The starting design was a 63-residue minibinder directed at S-methyl-5-thioribose-1-phosphate isomerase. All structures and changes in binding described here came from computation, not experiment.

Target sequence: MIRSAYACGKIAQVHAGETRPWLQGARLTAWELLRDRIPVTLLADSAAAYLMQRGGIDWVIVGADRIAANGDVANKIGTYGLAVAARAHGVRFMVAAPTSTLDPEAFDGRAIPIENRPPEEIVAFAGQRVAAPGVNIWNPVFDVTPAELIDVLVTEKGAIEHPDAVSLRALLTRDHRVD

Starting design: MSEEEEEEILREVLGFEPWQVNIAMAIIRVLRGKRLRIIPPIESFSEDERKIVRGALAILAKQ

Computed backbone of the complex, before any changes:
Amino acid sequence: MIRSAYACGKIAQVHAGETRPWLQGARLTAWELLRDRIPVTLLADSAAAYLMQRGGIDWVIVGADRIAANGDVANKIGTYGLAVAARAHGVRFMVAAPTSTLDPEAFDGRAIPIENRPPEEIVAFAGQRVAAPGVNIWNPVFDVTPAELIDVLVTEKGAIEHPDAVSLRALLTRDHRVD
Amino acid sequence: MSEEEEEEILREVLGFEPWQVNIAMAIIRVLRGKRLRIIPPIESFSEDERKIVRGALAILAKQ
């Protein structure tokens, strides 16, 4: 995968998650970008807000697992935190996803079920337990970003600025984008 | 590079299906013409979404 901060003067930032699957994915993504001679900076998820505070970041781009009828987005855990940090620092927030992720039967994000995954995913690192035995674990794998934090939704049917229930319904009734 | 040429690269060189081309071009249109810094998405992208975003960024990198 190519992620480039230098294509239009951008810095590609690949978040290395505190969760173990994302460290592997982040390293693979960095490999793909470097193979294509695109400079990339890898950073921990917890550093993203600080990077935005320093300035020079214009866009955050995320995907979506499911989009409610009002434009609330369920996506990988950490997405909401990025959206909050982006709004706080004047960074624009884009969601890119196919219209198949729209769920017109979910009125808002509260109607989207959020899966909790087994504790083993966060109590160990590299196969070694790091959490105290007996600690209670809360491991949601998605969170919800309210529509008001989303500046642009990009789909195969086009881009919607400031998506809401009206614009999403209009998008779903639209024919394919004319080229 | 024209949008027609960009669409052709996405389709013919990168092998994108029409819906993937459409998302990639929408991203390109939003991001075109600026020297911007982007935080790549957290590991939230599906394989298809990563492919699409990567293709869009590759097109922008050639400009």

The binder's second helix lay across a largely hydrophobic surface. Its W19 and I23 rested on target P98 and E156, while I27, V30 and L31 covered target W59, M94 and A96. A short binder strand, R37 to I39, paired through its backbone with the target around D58 and W59. In the following loop, binder F45 sat against target I61, V62 and G63. Each variant was made from the best design so far, called the template, and compared with it.

## Variant 1: R37T

Binder R37, in the short strand, lay against target G56 and I57 and formed backbone hydrogen bonds with D58 and W59. With threonine there, the design was expected to be a stronger binder, and it became the template.

The binder shifted, so that T37 paired its backbone with target Q13 and H15 and touched W59 and I61. Threonine branches at its beta carbon and favors extended backbones, which may have suited a position between target strands.

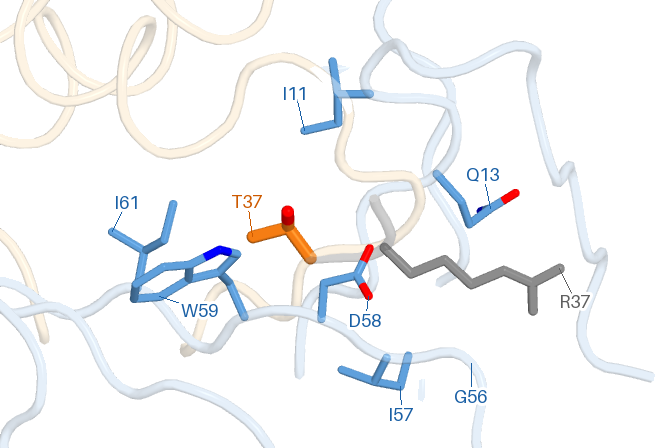
R37T beside target Q13, D58, W59 and I61, with the old side chain in gray, the new one in orange and target residues in blue. Throughout, dashed lines are the polar contacts of just the one model drawn; the text goes by what most predictions agree on, which may be fewer bonds.

## Variant 2: E7S

Binder E7, in the first helix, had no lasting contact with the target. Replacing it with serine left predicted binding about the same, and the template was kept.

S7 made no steady contact either. Contacts from binder K34 and L60 lapsed, but position 7 itself seemed to contribute little.

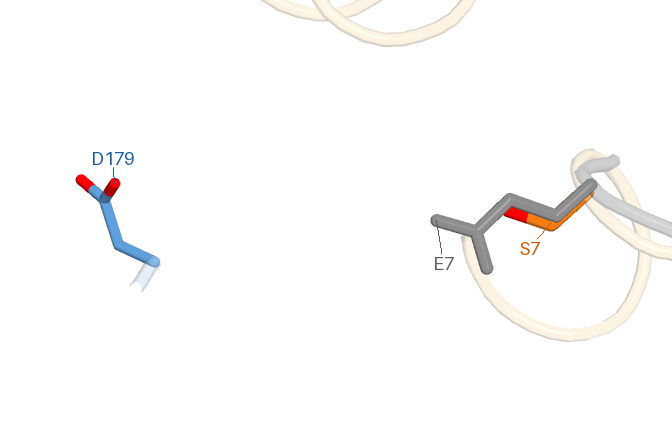
E7S, shown with target D179.

## Variant 3: L31W

In the second helix, binder L31 nestled against target W59, I61 and M94. The tryptophan variant was expected to be a much weaker binder and was discarded.

W31 reached the same residues, but binder I27 lost target A96, and binder I39 lost its backbone bond with target H15. The large indole ring probably did not fit the space that leucine had filled, and disturbed the packing around it.

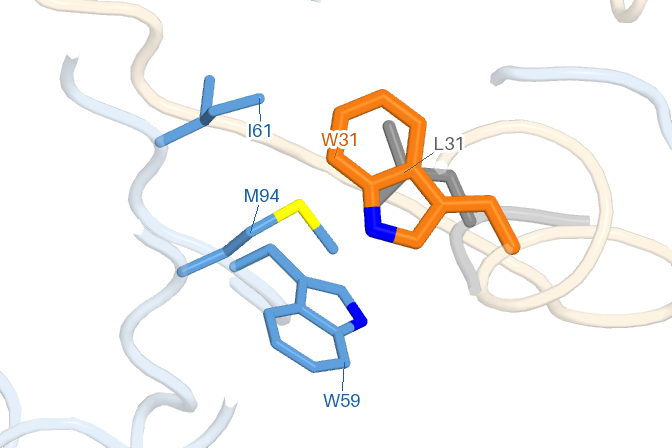
L31W with target W59, I61 and M94.

## Variant 4: F45A

The ring of binder F45 covered target I61, V62 and G63 from the loop after the strand. Cutting it back to alanine gave what was expected to be a weaker binder, so the template stood.

A45 had no consistent partner, and binder L31 also came away from target I61. A methyl group presumably could not bury the nonpolar surface that the ring had covered.

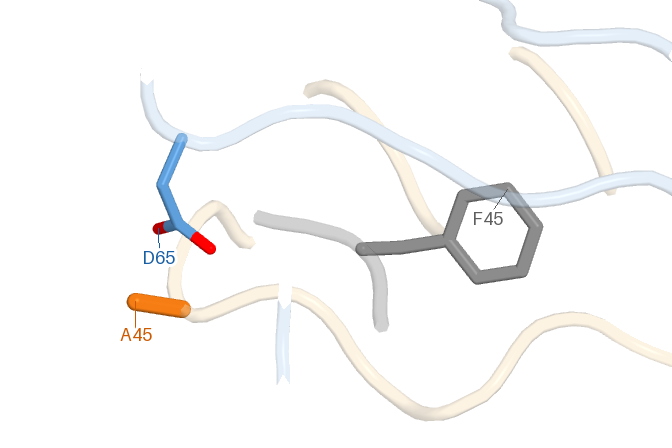
F45A near target D65, with the old binder laid onto the new pose.

## Variant 5: I38A

Binder I38, in the middle of the strand, touched target M52, I57 and V60 and paired its backbone with W59 and I61. A far weaker binder was expected from the change to alanine, which was not retained.

A38 was left with only a backbone bond to target H15. Isoleucine offers both hydrophobic bulk and a preference for strands, and losing them together probably loosened this part of the interface.

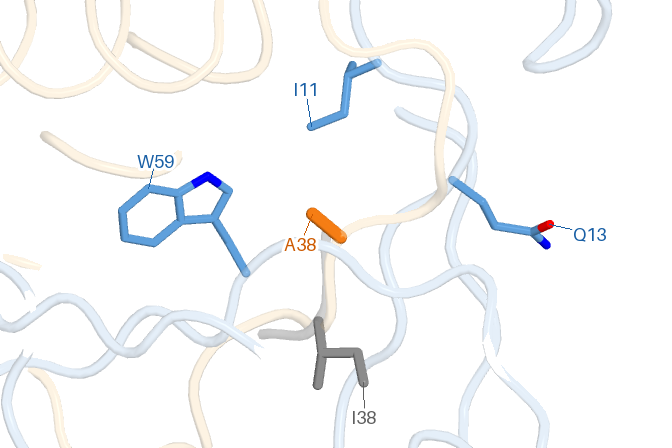
I38A with target I11, Q13 and W59, the old binder superimposed on the new pose.

## Variant 6: R35P

Just before the strand, the backbone of binder R35 was hydrogen-bonded to target A12, Q13 and D58. Proline at this position was expected to make a weaker binder, and the template remained.

P35 only grazed target D58, and its neighbor K34 lost target D58 and W59. Proline restricts the backbone and has no amide hydrogen to donate, either of which could have upset the pairing.

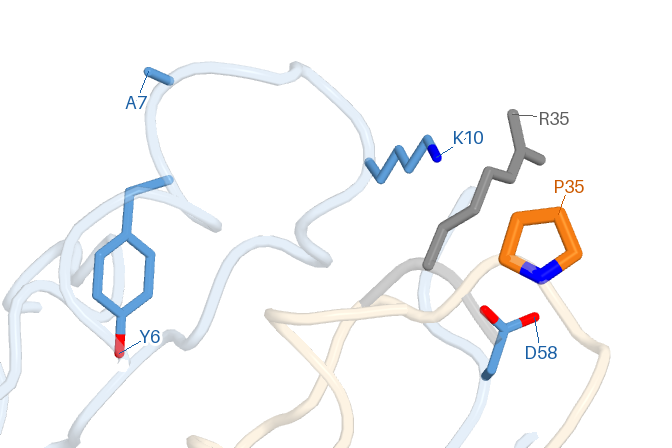
R35P alongside target Y6, A7, K10 and D58.

## Variant 7: I27F

Binder I27 pointed from the second helix toward target A96. When it became phenylalanine, the design was expected to be a much weaker binder and was set aside.

F27 lay against target I61 and M94 instead, while binder K34 lost target D58 and W59. As at position 31, an aromatic ring was probably too bulky for a closely fitted helix face.

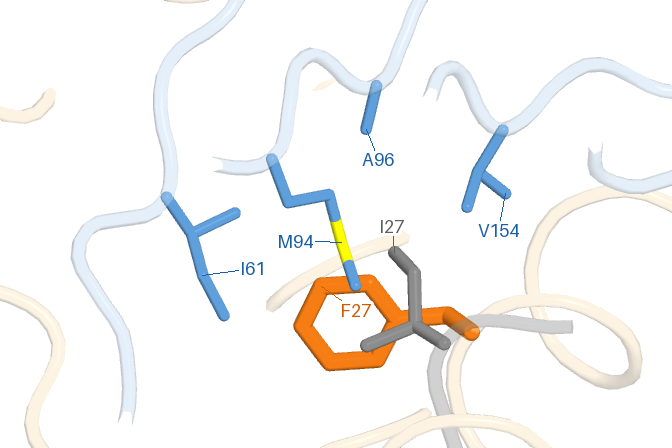
I27F among target I61, M94, A96 and V154.

## Variant 8: S44E

Through its backbone, binder loop residue S44 formed hydrogen bonds with target G63 and N75. The glutamate variant was expected to be a far weaker binder and went no further.

E44 lost those bonds and merely brushed target Q24 and K76, so the nearby lysine offered no evident compensation. A long, charged side chain may have kept the loop from approaching as closely as serine allowed.

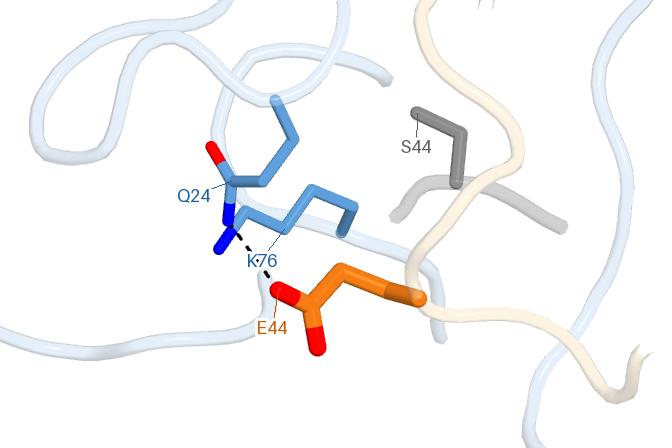
S44E with target Q24 and K76, the old binder overlaid on the new pose.

## Variant 9: P41L

Binder P41, in the same loop, touched target T19. With leucine in its place, the design was expected to bind about as well as the template, which was kept.

In a shifted pose, L41 met target V62 and L82 and paired its backbone with I61. These gains may have been offset by the contacts that binder K34 and R35 lost with target D58.

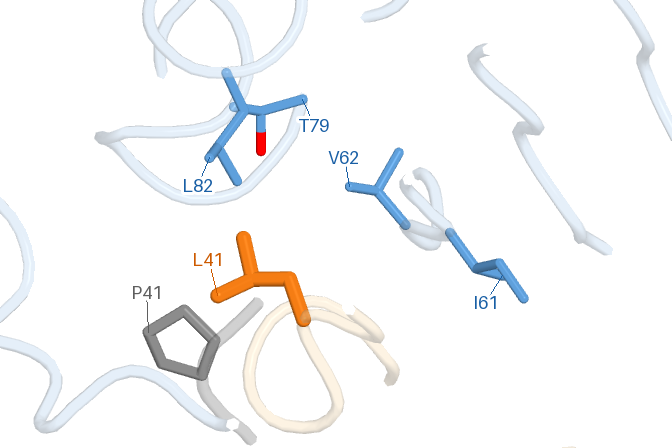
P41L with target I61, V62, T79 and L82, the old binder placed on the new pose.

## Variant 10: R35I

Binder R35, with its backbone bonds to target A12, Q13 and D58, was next changed to isoleucine. This variant was expected to be a weaker binder and was dropped.

The binder moved, leaving I35 in only faint contact with target K10 and D58. Isoleucine has an amide hydrogen, so the lack of one in proline could not explain both results. More likely, this loop position suited a flexible, polar residue better than a constrained, nonpolar one.

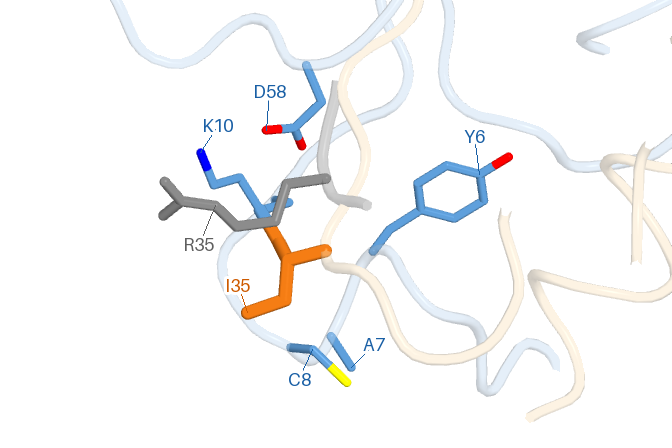
R35I near target A7, C8, K10 and D58.

## Variant 11: E49M

Binder E49, in the third helix, rested on target A97 and P98. Methionine produced what was expected to be a stronger binder, and this became the template, carrying R37T and E49M.

M49 kept both contacts and also reached target A96. A flexible, uncharged side chain probably suited this nonpolar patch better than a carboxylate, which is costly to remove from water.

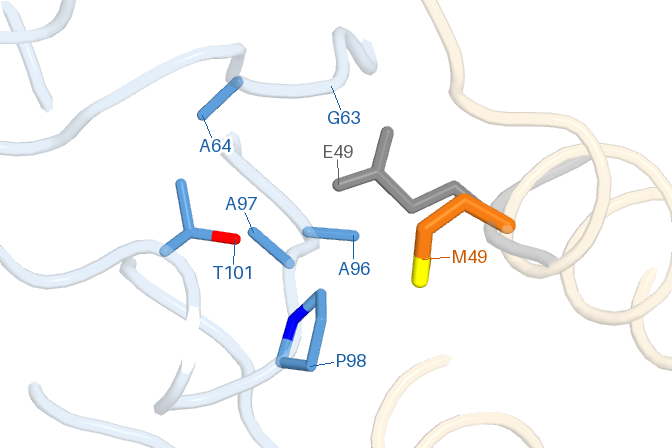
E49M with target G63, A64, A96, A97 and P98.

## Variant 12: T37D

In the new template, binder T37 paired its backbone with target Q13 and touched Q13, W59 and I61. Aspartate was expected to give a weaker binder, so threonine stayed.

The pose changed, and D37 lay against target H15 and I57 with a backbone bond to D58. Aspartate is a poor strand former and brought negative charge near target D58. Since threonine also outperformed arginine, the position appeared to prefer a neutral, strand-favoring residue.

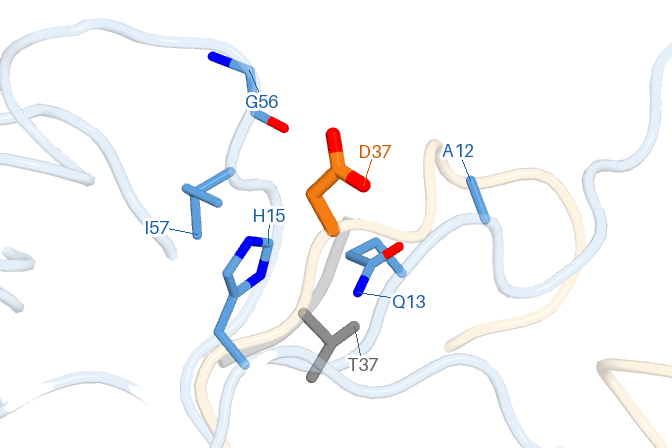
T37D with target Q13, H15, G56 and I57, the old binder laid over the new pose.

## Variant 13: K34R

Binder K34, in the loop after the second helix, leaned on target D58 and W59. Exchanging it for arginine made no clear difference to expected binding, and the change was not adopted.

R34 had only glancing contact with target K10 and D58. The positive charge was preserved, and the close packing of the lysine was apparently dispensable.

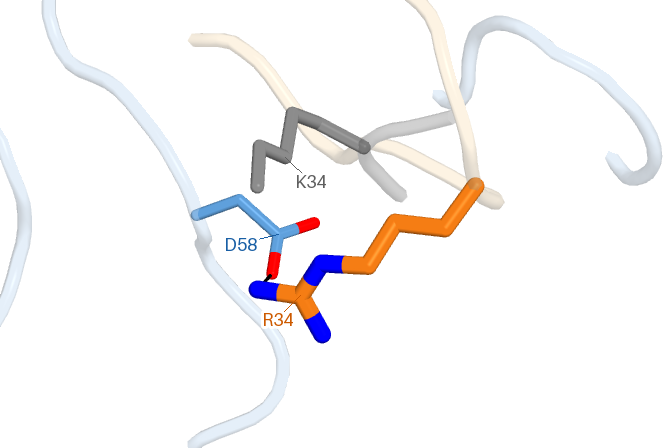
K34R beside target D58, with the old binder superimposed on the new pose.

## Variant 14: L60I

Near the end of the third helix, binder L60 touched target I11. The isoleucine variant was expected to be a comparable binder, leaving the template unchanged.

I60 still touched target I11, suggesting that either isomer could serve. The pose shifted, with gains at binder P41 and S44 and losses at A26 and K34 that may have balanced out.

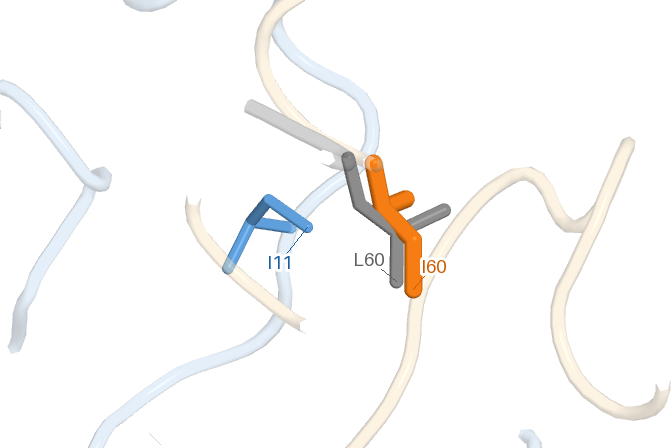
L60I next to target I11.

## Variant 15: L36V

At the entrance to the strand, binder L36 contacted target C8, Q13, G56 and I57 and formed backbone bonds with D58 and W59. With valine, the design was expected to be a stronger binder, and the change was kept.

The pose shifted again. V36 paired its backbone with target I11, while binder T37 took over the contacts with target I57 and D58. Beta-branched valine may have favored this realignment of the strand, although the contacts alone did not explain the gain.

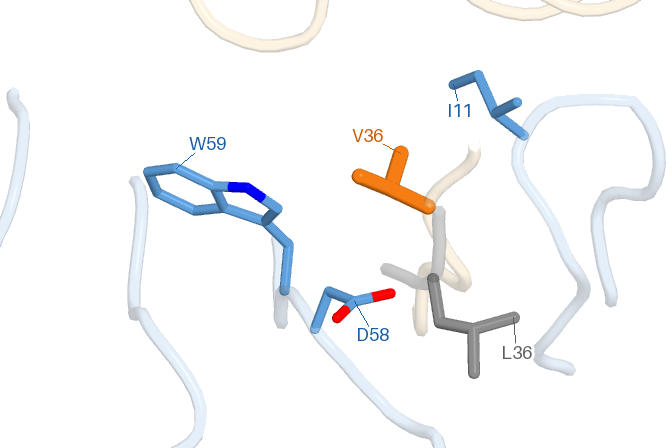
L36V with target I11, D58 and W59.

## What the target wants

The best design combined L36V, R37T and E49M. Its interface was modelled with confidence, and it was expected to be a much stronger binder than the starting design.

Final design: MSEEEEEEILREVLGFEPWQVNIAMAIIRVLRGKRVTIIPPIESFSEDMRKIVRGALAILAKQ

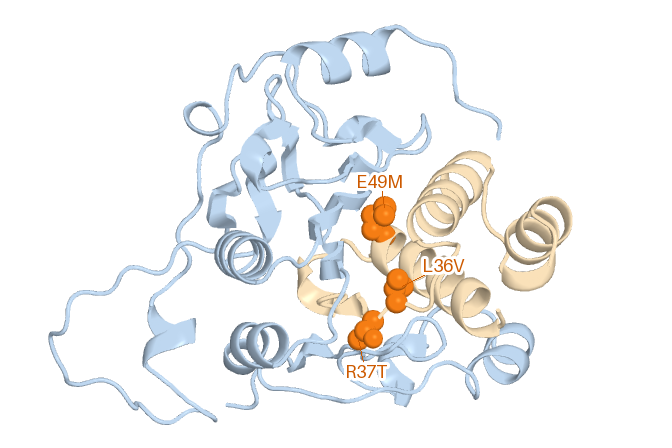
The whole final complex, with the target in pale blue, the binder in pale orange and side chains that differ from the start as orange spheres.

The predictions favored a binder strand paired with target D58 to I61, with beta-branched residues at binder positions 36 to 38: valine, neutral threonine and hydrophobic isoleucine. They disfavored aspartate at 37, alanine at 38, and proline or isoleucine in place of R35.

On the second helix, they favored medium-sized aliphatic side chains at binder positions 27 and 31, facing target W59, M94 and A96, where larger aromatic rings were costly. Binder W19, I23, V30 and I39 also sat in the interface but were never varied.

Beyond the strand, the predictions favored a small serine over glutamate at binder position 44, a large hydrophobic ring over alanine at 45, and methionine over glutamate at 49, against target A96 to P98. Binder positions 7, 34, 41 and 60 tolerated the changes tried. Overall, the modelled target preferred continuous backbone pairing, flanked by nonpolar side chains that filled the available space without crowding it.